# Reading a minibinder's interface with KefF

The starting design is an 84-residue helical minibinder set against a largely loop-built surface of KefF, the glutathione-regulated potassium-efflux system ancillary protein of Escherichia coli O157:H7. All structures and binding outcomes here are computed, not measured.

Target sequence: MILIIYAHPYPHHSHANKRMFEQARTLEGVEIRSLYQLYPDFNIDIAAEQEALSRADLIVWQHPMQWYSIPPLLKLWIDKVFSHGWAYGHGGTALHGKHLLWAVTTGGGESHFEIGAHPGFDVLSQPLQATAIYCGLNWLPPFAMHCTFICDDETLEGQARHYKQRLLEWQEAHHG

Starting design: GPSPKRRENVRQLINMAKRLIGIAEPDDRREAERVLRALQAGGLSAEELKEAIRVIRRIAEKYHDQIADPPGVIAVLNQMEADL

Co-folded model of the target and the binder:
Amino acid sequence: MILIIYAHPYPHHSHANKRMFEQARTLEGVEIRSLYQLYPDFNIDIAAEQEALSRADLIVWQHPMQWYSIPPLLKLWIDKVFSHGWAYGHGGTALHGKHLLWAVTTGGGESHFEIGAHPGFDVLSQPLQATAIYCGLNWLPPFAMHCTFICDDETLEGQARHYKQRLLEWQEAHHG
Amino acid sequence: GPSPKRRENVRQLINMAKRLIGIAEPDDRREAERVLRALQAGGLSAEELKEAIRVIRRIAEKYHDQIADPPGVIAVLNQMEADL
């Protein structure tokens, strides 16, 4: 089971993330939770999220990059749902051995994240990776879709198909 | 005719204008549509391209919270303008 935590603040205006979402939902064994649609008031149902996570073998954080980081509702979701005694701490083993994929889109070019001018893309992943590892998750190499604001629709569609292929390859390696 | 780099920049500006049309409020949408039509018609001078870039940048900055990685997008626009 793959659980995609989809966190787009403007899901009706998304081009890249919507294409990724639509490609992923064509796969069997994929559940998608759209946080901004489920919790527009930021009142997260922690038990429901933890129940969904318990069923998952792969967890995906899918979102547009905002200020070199994640959208606020995804941050809140992590803060509330990854609770002491469940995700970490004494008796907190619920996430142990599951896999985590960071799936992020950026509007500009990959070169914007070159070392020396801006934080490298691998540096930006480190706080999320540290969180995942602390909770016993296996961090996978991230999926990044760059140039989403400047590329044409055909290119975005092709990159969305690569996202689906990435998920399918994980399923074949872990459920074959 | 225009250089390969200039043709590519025009294609990217067209894509950006289309993205802005999908997110902007009516007044800004109409301005993005005007720029899109001008870019698609072709034959813009360097000064006209700079104006198109400035309009796109202003709208992108205003709606930055609906754009993935606004600093990266703005960097692309700044480079396009500097190349002219």

On binder helix 1, Met16 and Leu20 rest against target Phe149, while Arg19 forms a salt bridge with target Asp153. In the loop after helix 3, Ala68 and Asp69 make backbone hydrogen bonds to target Gly107 and Met65, respectively. Pro71, in helix 4, meets target Trp67 and Tyr68.

Each variant is built on and compared with the baseline, the best design so far. Residues belong to the binder unless marked as the target's.

## 1. M16I+Q66D+D69E

What follows from branching residue 16, making 66 acidic and lengthening 69?

Result: The variant is computed to be unfavorable. Glu69 reaches target Phe113 and Gly108, but Asp66 lacks glutamine's hydrogen bond to target His13, and residues 65 and 66 both leave target Tyr10. Those losses may outweigh the added reach.

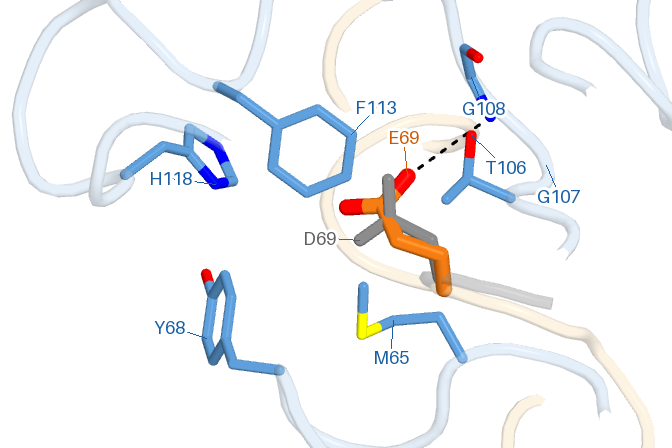
D69E near target Met65, Gly108 and Phe113, with the old side chain gray, the new one orange and target residues blue. Throughout, dashed lines are the polar contacts of just the one model drawn; the description keeps to bonds found in a majority of the models.

## 2. Q66V+A68V+D69F

How do three more hydrophobic side chains fare around the binder's loop?

Result: Together they are computed to be unfavorable. Val68 adds contact with target Thr105, and Phe69 with target Tyr68, His112 and Phe113. Hydrogen bonds to target His13 and Tyr10 disappear, however, and the extra packing apparently does not compensate.

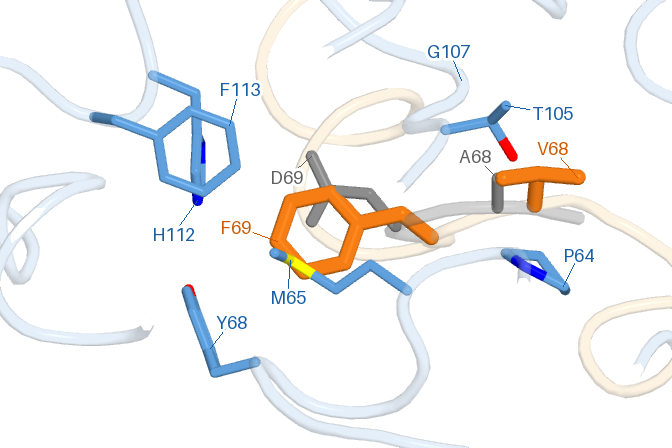
A68V+D69F among target Thr105, Tyr68, His112 and Phe113.

## 3. D65L+I67T+V73W

What if residue 65 turns hydrophobic, 67 polar and 73 bulky?

Result: This combination is computed to be unfavorable. Leu65 trades target Tyr10 for Phe149, Thr67 loses isoleucine's contact with target Phe149, and Trp73 leaves target Gly107. Threonine may suit that nonpolar ring poorly, though its effect is not isolated.

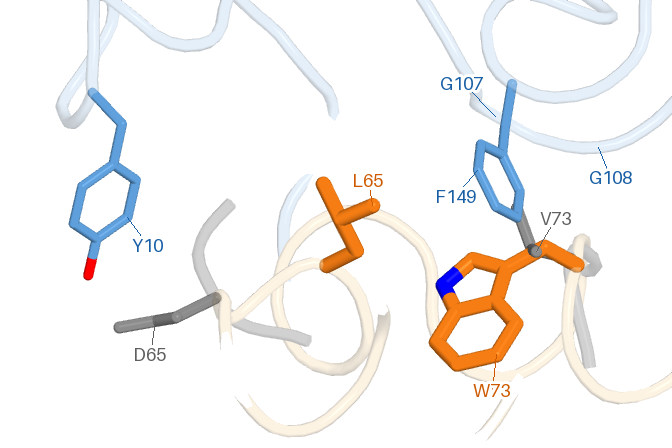
V73W+D65L with target Tyr10, Gly107 and Phe149.

## 4. E8K+E47Q+A68P

Does it matter if two acids go and proline enters the loop?

Result: The change is computed to be roughly neutral, and the baseline stays. Positions 8 and 47 make no lasting target contact. Pro68 keeps the backbone bond to target Gly107 while exchanging target Pro64 and Thr106 for Tyr10 and Phe149, perhaps an even trade.

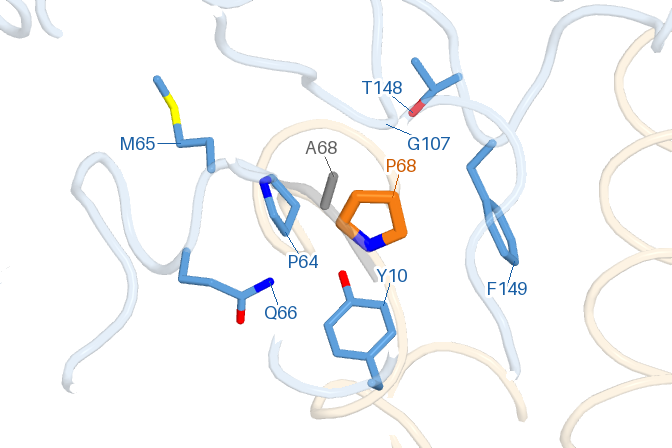
A68P beside target Tyr10, Pro64, Gly107 and Phe149.

## 5. Q12W+N15G+Q66Y

What happens when three amides give way to two aromatics and a glycine?

Result: The effect is computed to be strongly unfavorable. No reliable binding arrangement emerges, so new contacts cannot be read. Gln12 and Asn15 cover target Ile150 in the baseline; glycine removes one of those side chains and might also loosen helix 1.

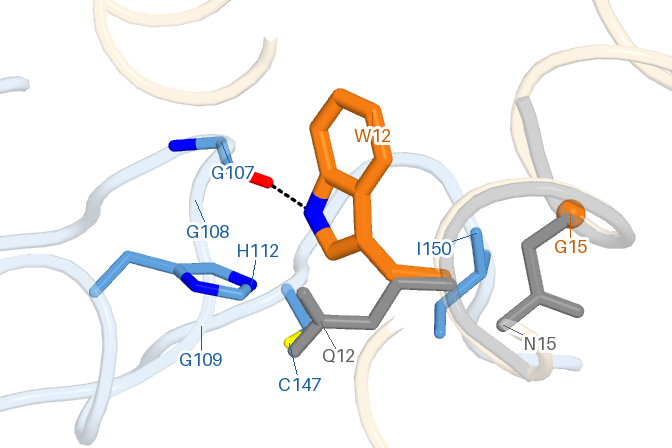
Q12W+N15G, with the old binder overlaid on the new pose, near target Gly108, His112 and Ile150.

## 6. R19Y+G22H+I23L

How does helix 1 respond to two rings and a leucine?

Result: These substitutions are computed to be unfavorable. Tyr19 still touches target His15 and Phe149, but lacks arginine's salt bridge to target Asp153 and hydrogen bond to target Cys151. Leu23 drifts from target His13. Losing the charge pair is a plausible cost.

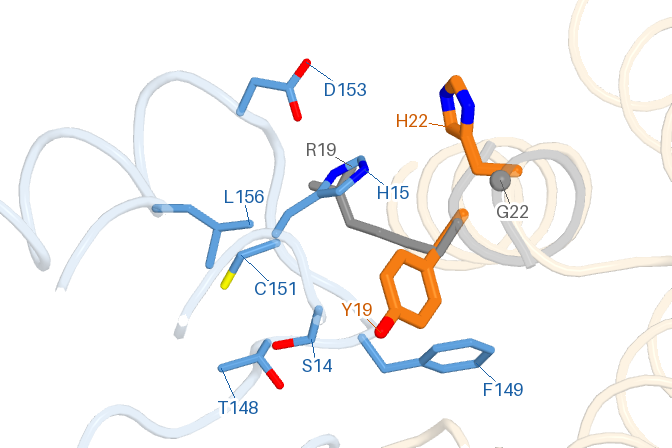
R19Y+G22H facing target His15, Phe149, Cys151 and Asp153.

## 7. G22D+A68D+P71Q

What do two aspartates and a glutamine do here?

Result: The variant is computed to be favorable and becomes the baseline. Asp22 hydrogen-bonds to target His15, where glycine offers no side chain. Asp68 preserves alanine's contacts and adds hydrogen bonds to target Thr105 and Thr148. Gln71 keeps target Trp67 but loses target Tyr68. The new polar pairings probably contribute, although their shares cannot be separated.

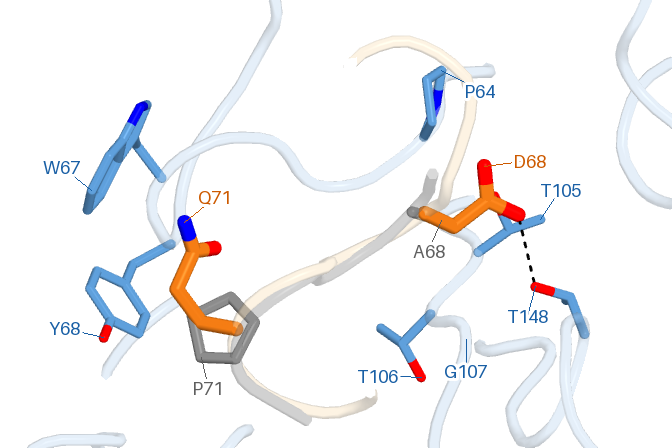
A68D+P71Q with target Trp67, Tyr68, Thr105 and Thr148.

## 8. D22G+D69N+Q71P

What if positions 22 and 71 revert while 69 loses its charge?

Result: The outcome is computed to be about neutral, leaving the baseline unchanged. Gly22 gives up the bond to target His15. Asn69 bonds to the backbone of target Tyr68 instead of target His118, and Pro71 regains target Tyr68. Gains and losses may cancel.

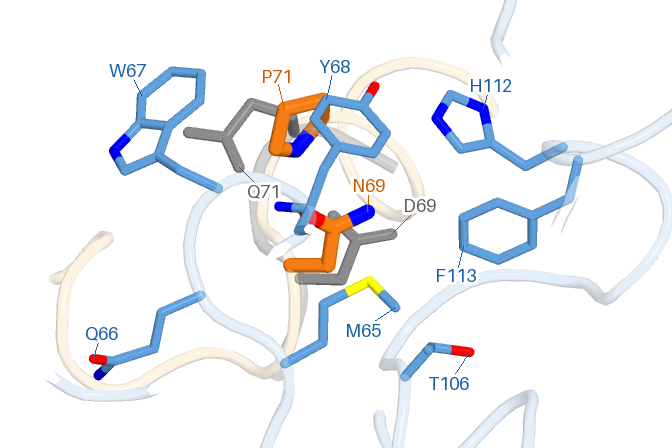
D69N+Q71P near target Met65, Trp67 and Tyr68.

## 9. D68A+Q71P+M80Q

And if 68 and 71 revert, with glutamine at 80?

Result: That set is computed to be unfavorable. Ala68 forfeits the hydrogen bonds to target Thr105 and Thr148, and Asp69 packs less against target Met65. Pro71 recovers target Tyr68, apparently too little in this setting. Position 80 stays off the interface.

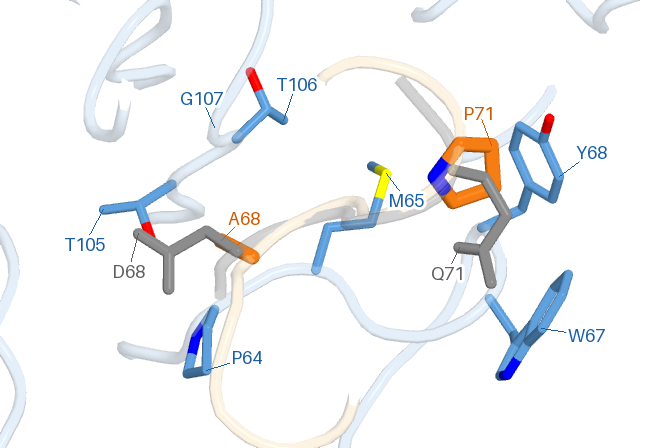
D68A+Q71P beside target Pro64, Trp67, Tyr68 and Thr105.

## 10. D22G+A41R+H64K

How does glycine at 22 fare alongside two added positive charges?

Result: The trio is computed to be unfavorable. The bond to target His15 vanishes, while positions 41 and 64 have no stable target partner before or after. Losing Asp22 may matter more without the accompanying substitutions of variant 8, but Asp68 also rearranges its contacts.

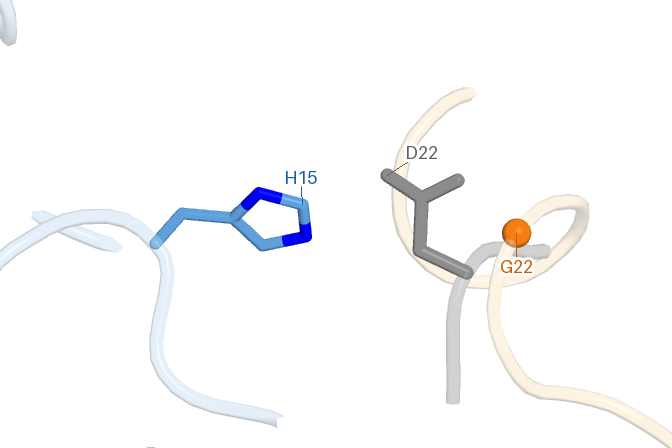
D22G next to target His15.

## 11. N15W+V73F+V76L

What comes of enlarging three interface side chains?

Result: The added bulk is computed to be unfavorable. Trp15 extends to target Asp153 but loses asparagine's hydrogen bond to the backbone of target Ile150. Phe73 leaves target Gly107, and Met16 and Leu20 stop packing against target Phe149, suggesting that crowding disturbs the fit.

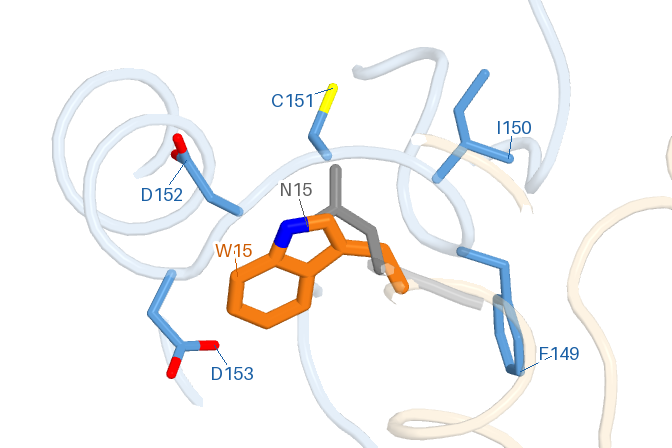
N15W along target Ile150, Cys151, Asp152 and Asp153.

## 12. A41N+P70G+Q71E

What about asparagine at 41, with glycine and glutamate opening helix 4?

Result: This variant is computed to be essentially neutral and is not kept. Glu71 touches target Tyr68 as well as Trp67, while Asn41 and Gly70 make no persistent contact. The start of helix 4 seems to tolerate some variety.

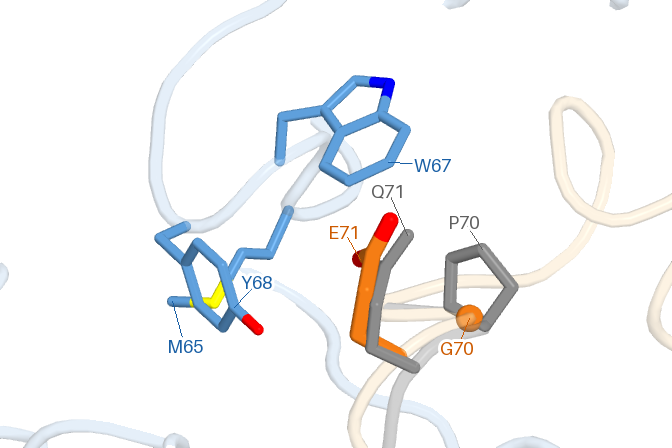
Q71E+P70G by target Met65, Trp67 and Tyr68.

## 13. D65A+D68A+D69N

What happens when three clustered aspartates are neutralized?

Result: The change is computed to be slightly favorable, giving a new baseline. Ala65 only grazes target Tyr10, and Ala68 loses both bonds to the target threonines, but Asn69 bonds to the backbone of target Tyr68. That bond, or reduced negative charge, may explain why D68A is accommodated here, unlike in variant 9.

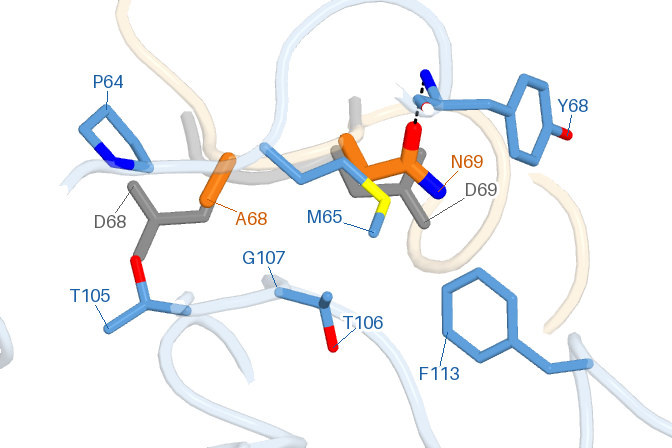
D68A+D69N among target Met65, Tyr68, Thr105 and Gly107.

## 14. D22E+G43N+A65D

How do a longer acid at 22, asparagine at 43 and a restored Asp65 compare?

Result: They are computed to be slightly unfavorable. Glu22 holds target His15 as aspartate does, and Asn43 lies off the interface. Asp65 regains target Tyr10, while Ile23 loses target His13. These contacts do not clearly explain the small decline.

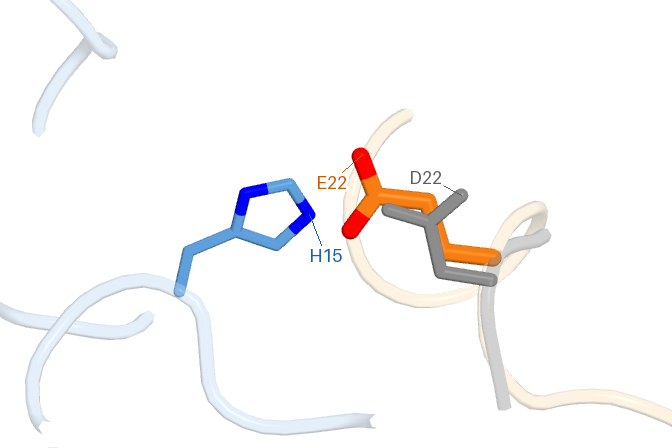
D22E alongside target His15.

## 15. I23Q+I67F+Q71N

What if one isoleucine turns polar, another aromatic, and residue 71 shortens?

Result: The combination is computed to be strongly unfavorable. The binder cannot be placed with confidence, so the cause is uncertain. In the baseline, Ile23 meets target His13, Ile67 meets target Phe149, and Gln71 meets target Trp67 and Tyr68, so three contact points change at once.

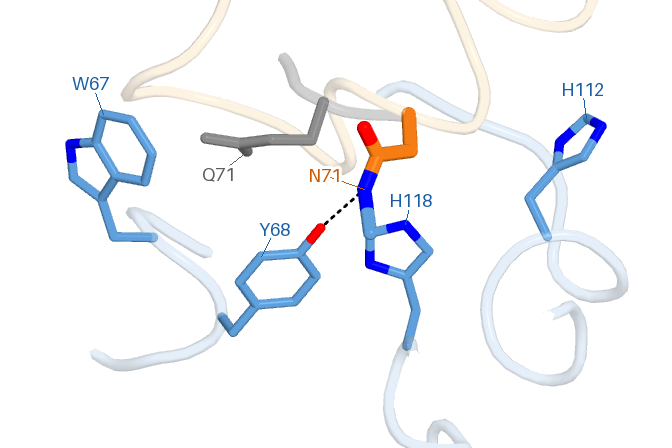
Q71N with target Trp67, Tyr68, His112 and His118.

## 16. I23M+P70F+Q71P

What follows from methionine at 23, phenylalanine at 70 and proline at 71?

Result: This variant is computed to be favorable and is carried forward. Met23 only brushes target His13 and Phe149, Phe70 finds no regular partner, and Pro71 keeps glutamine's contacts. Val76 gains target Ile150, but contacts explain little here; shifting the proline may help shape helix 4.

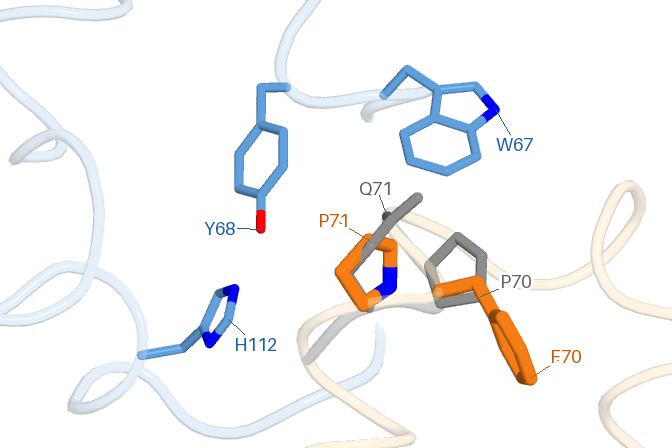
Q71P+P70F near target Trp67, Tyr68 and His112.

## What KefF asks of a binder

Variant 16 is the best design overall, computed to be far more favorable than the start, from which it differs by G22D+I23M+D65A+D69N+P70F.

Final design: GPSPKRRENVRQLINMAKRLIDMAEPDDRREAERVLRALQAGGLSAEELKEAIRVIRRIAEKYHAQIANFPGVIAVLNQMEADL

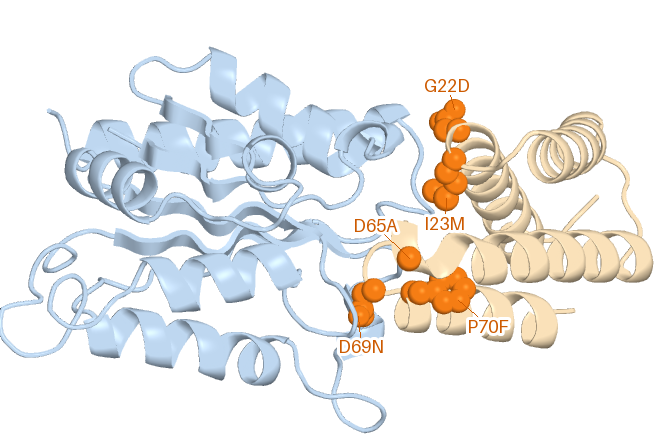
The final complex, with the target pale blue, the binder pale orange and side chains that differ from the start as orange spheres.

The predictions favor moderately sized hydrophobic side chains around target Phe149 and Ile150, supplied by Met16, Leu20, Ile67, Val73 and Val76. Polar partners border this patch: Asn15 for the backbone of target Ile150, Arg19 for target Asp153, and Asp22 for target His15.

In the binder's loop, they favor preserving the backbone bonds to target Gly107 and Met65, with either aspartates at 68 and 69 or, slightly ahead in the company of Ala65, neutral Ala68 and Asn69. Gln66 rests on target Tyr10, and proline is one of several residues at 71 that suit target Trp67 and Tyr68.

The predictions disfavor variants that replace Arg19 or Gln66, or put aromatic bulk at 15, 67, 69 or 73. Because substitutions always come in groups, these preferences for individual positions remain inferences.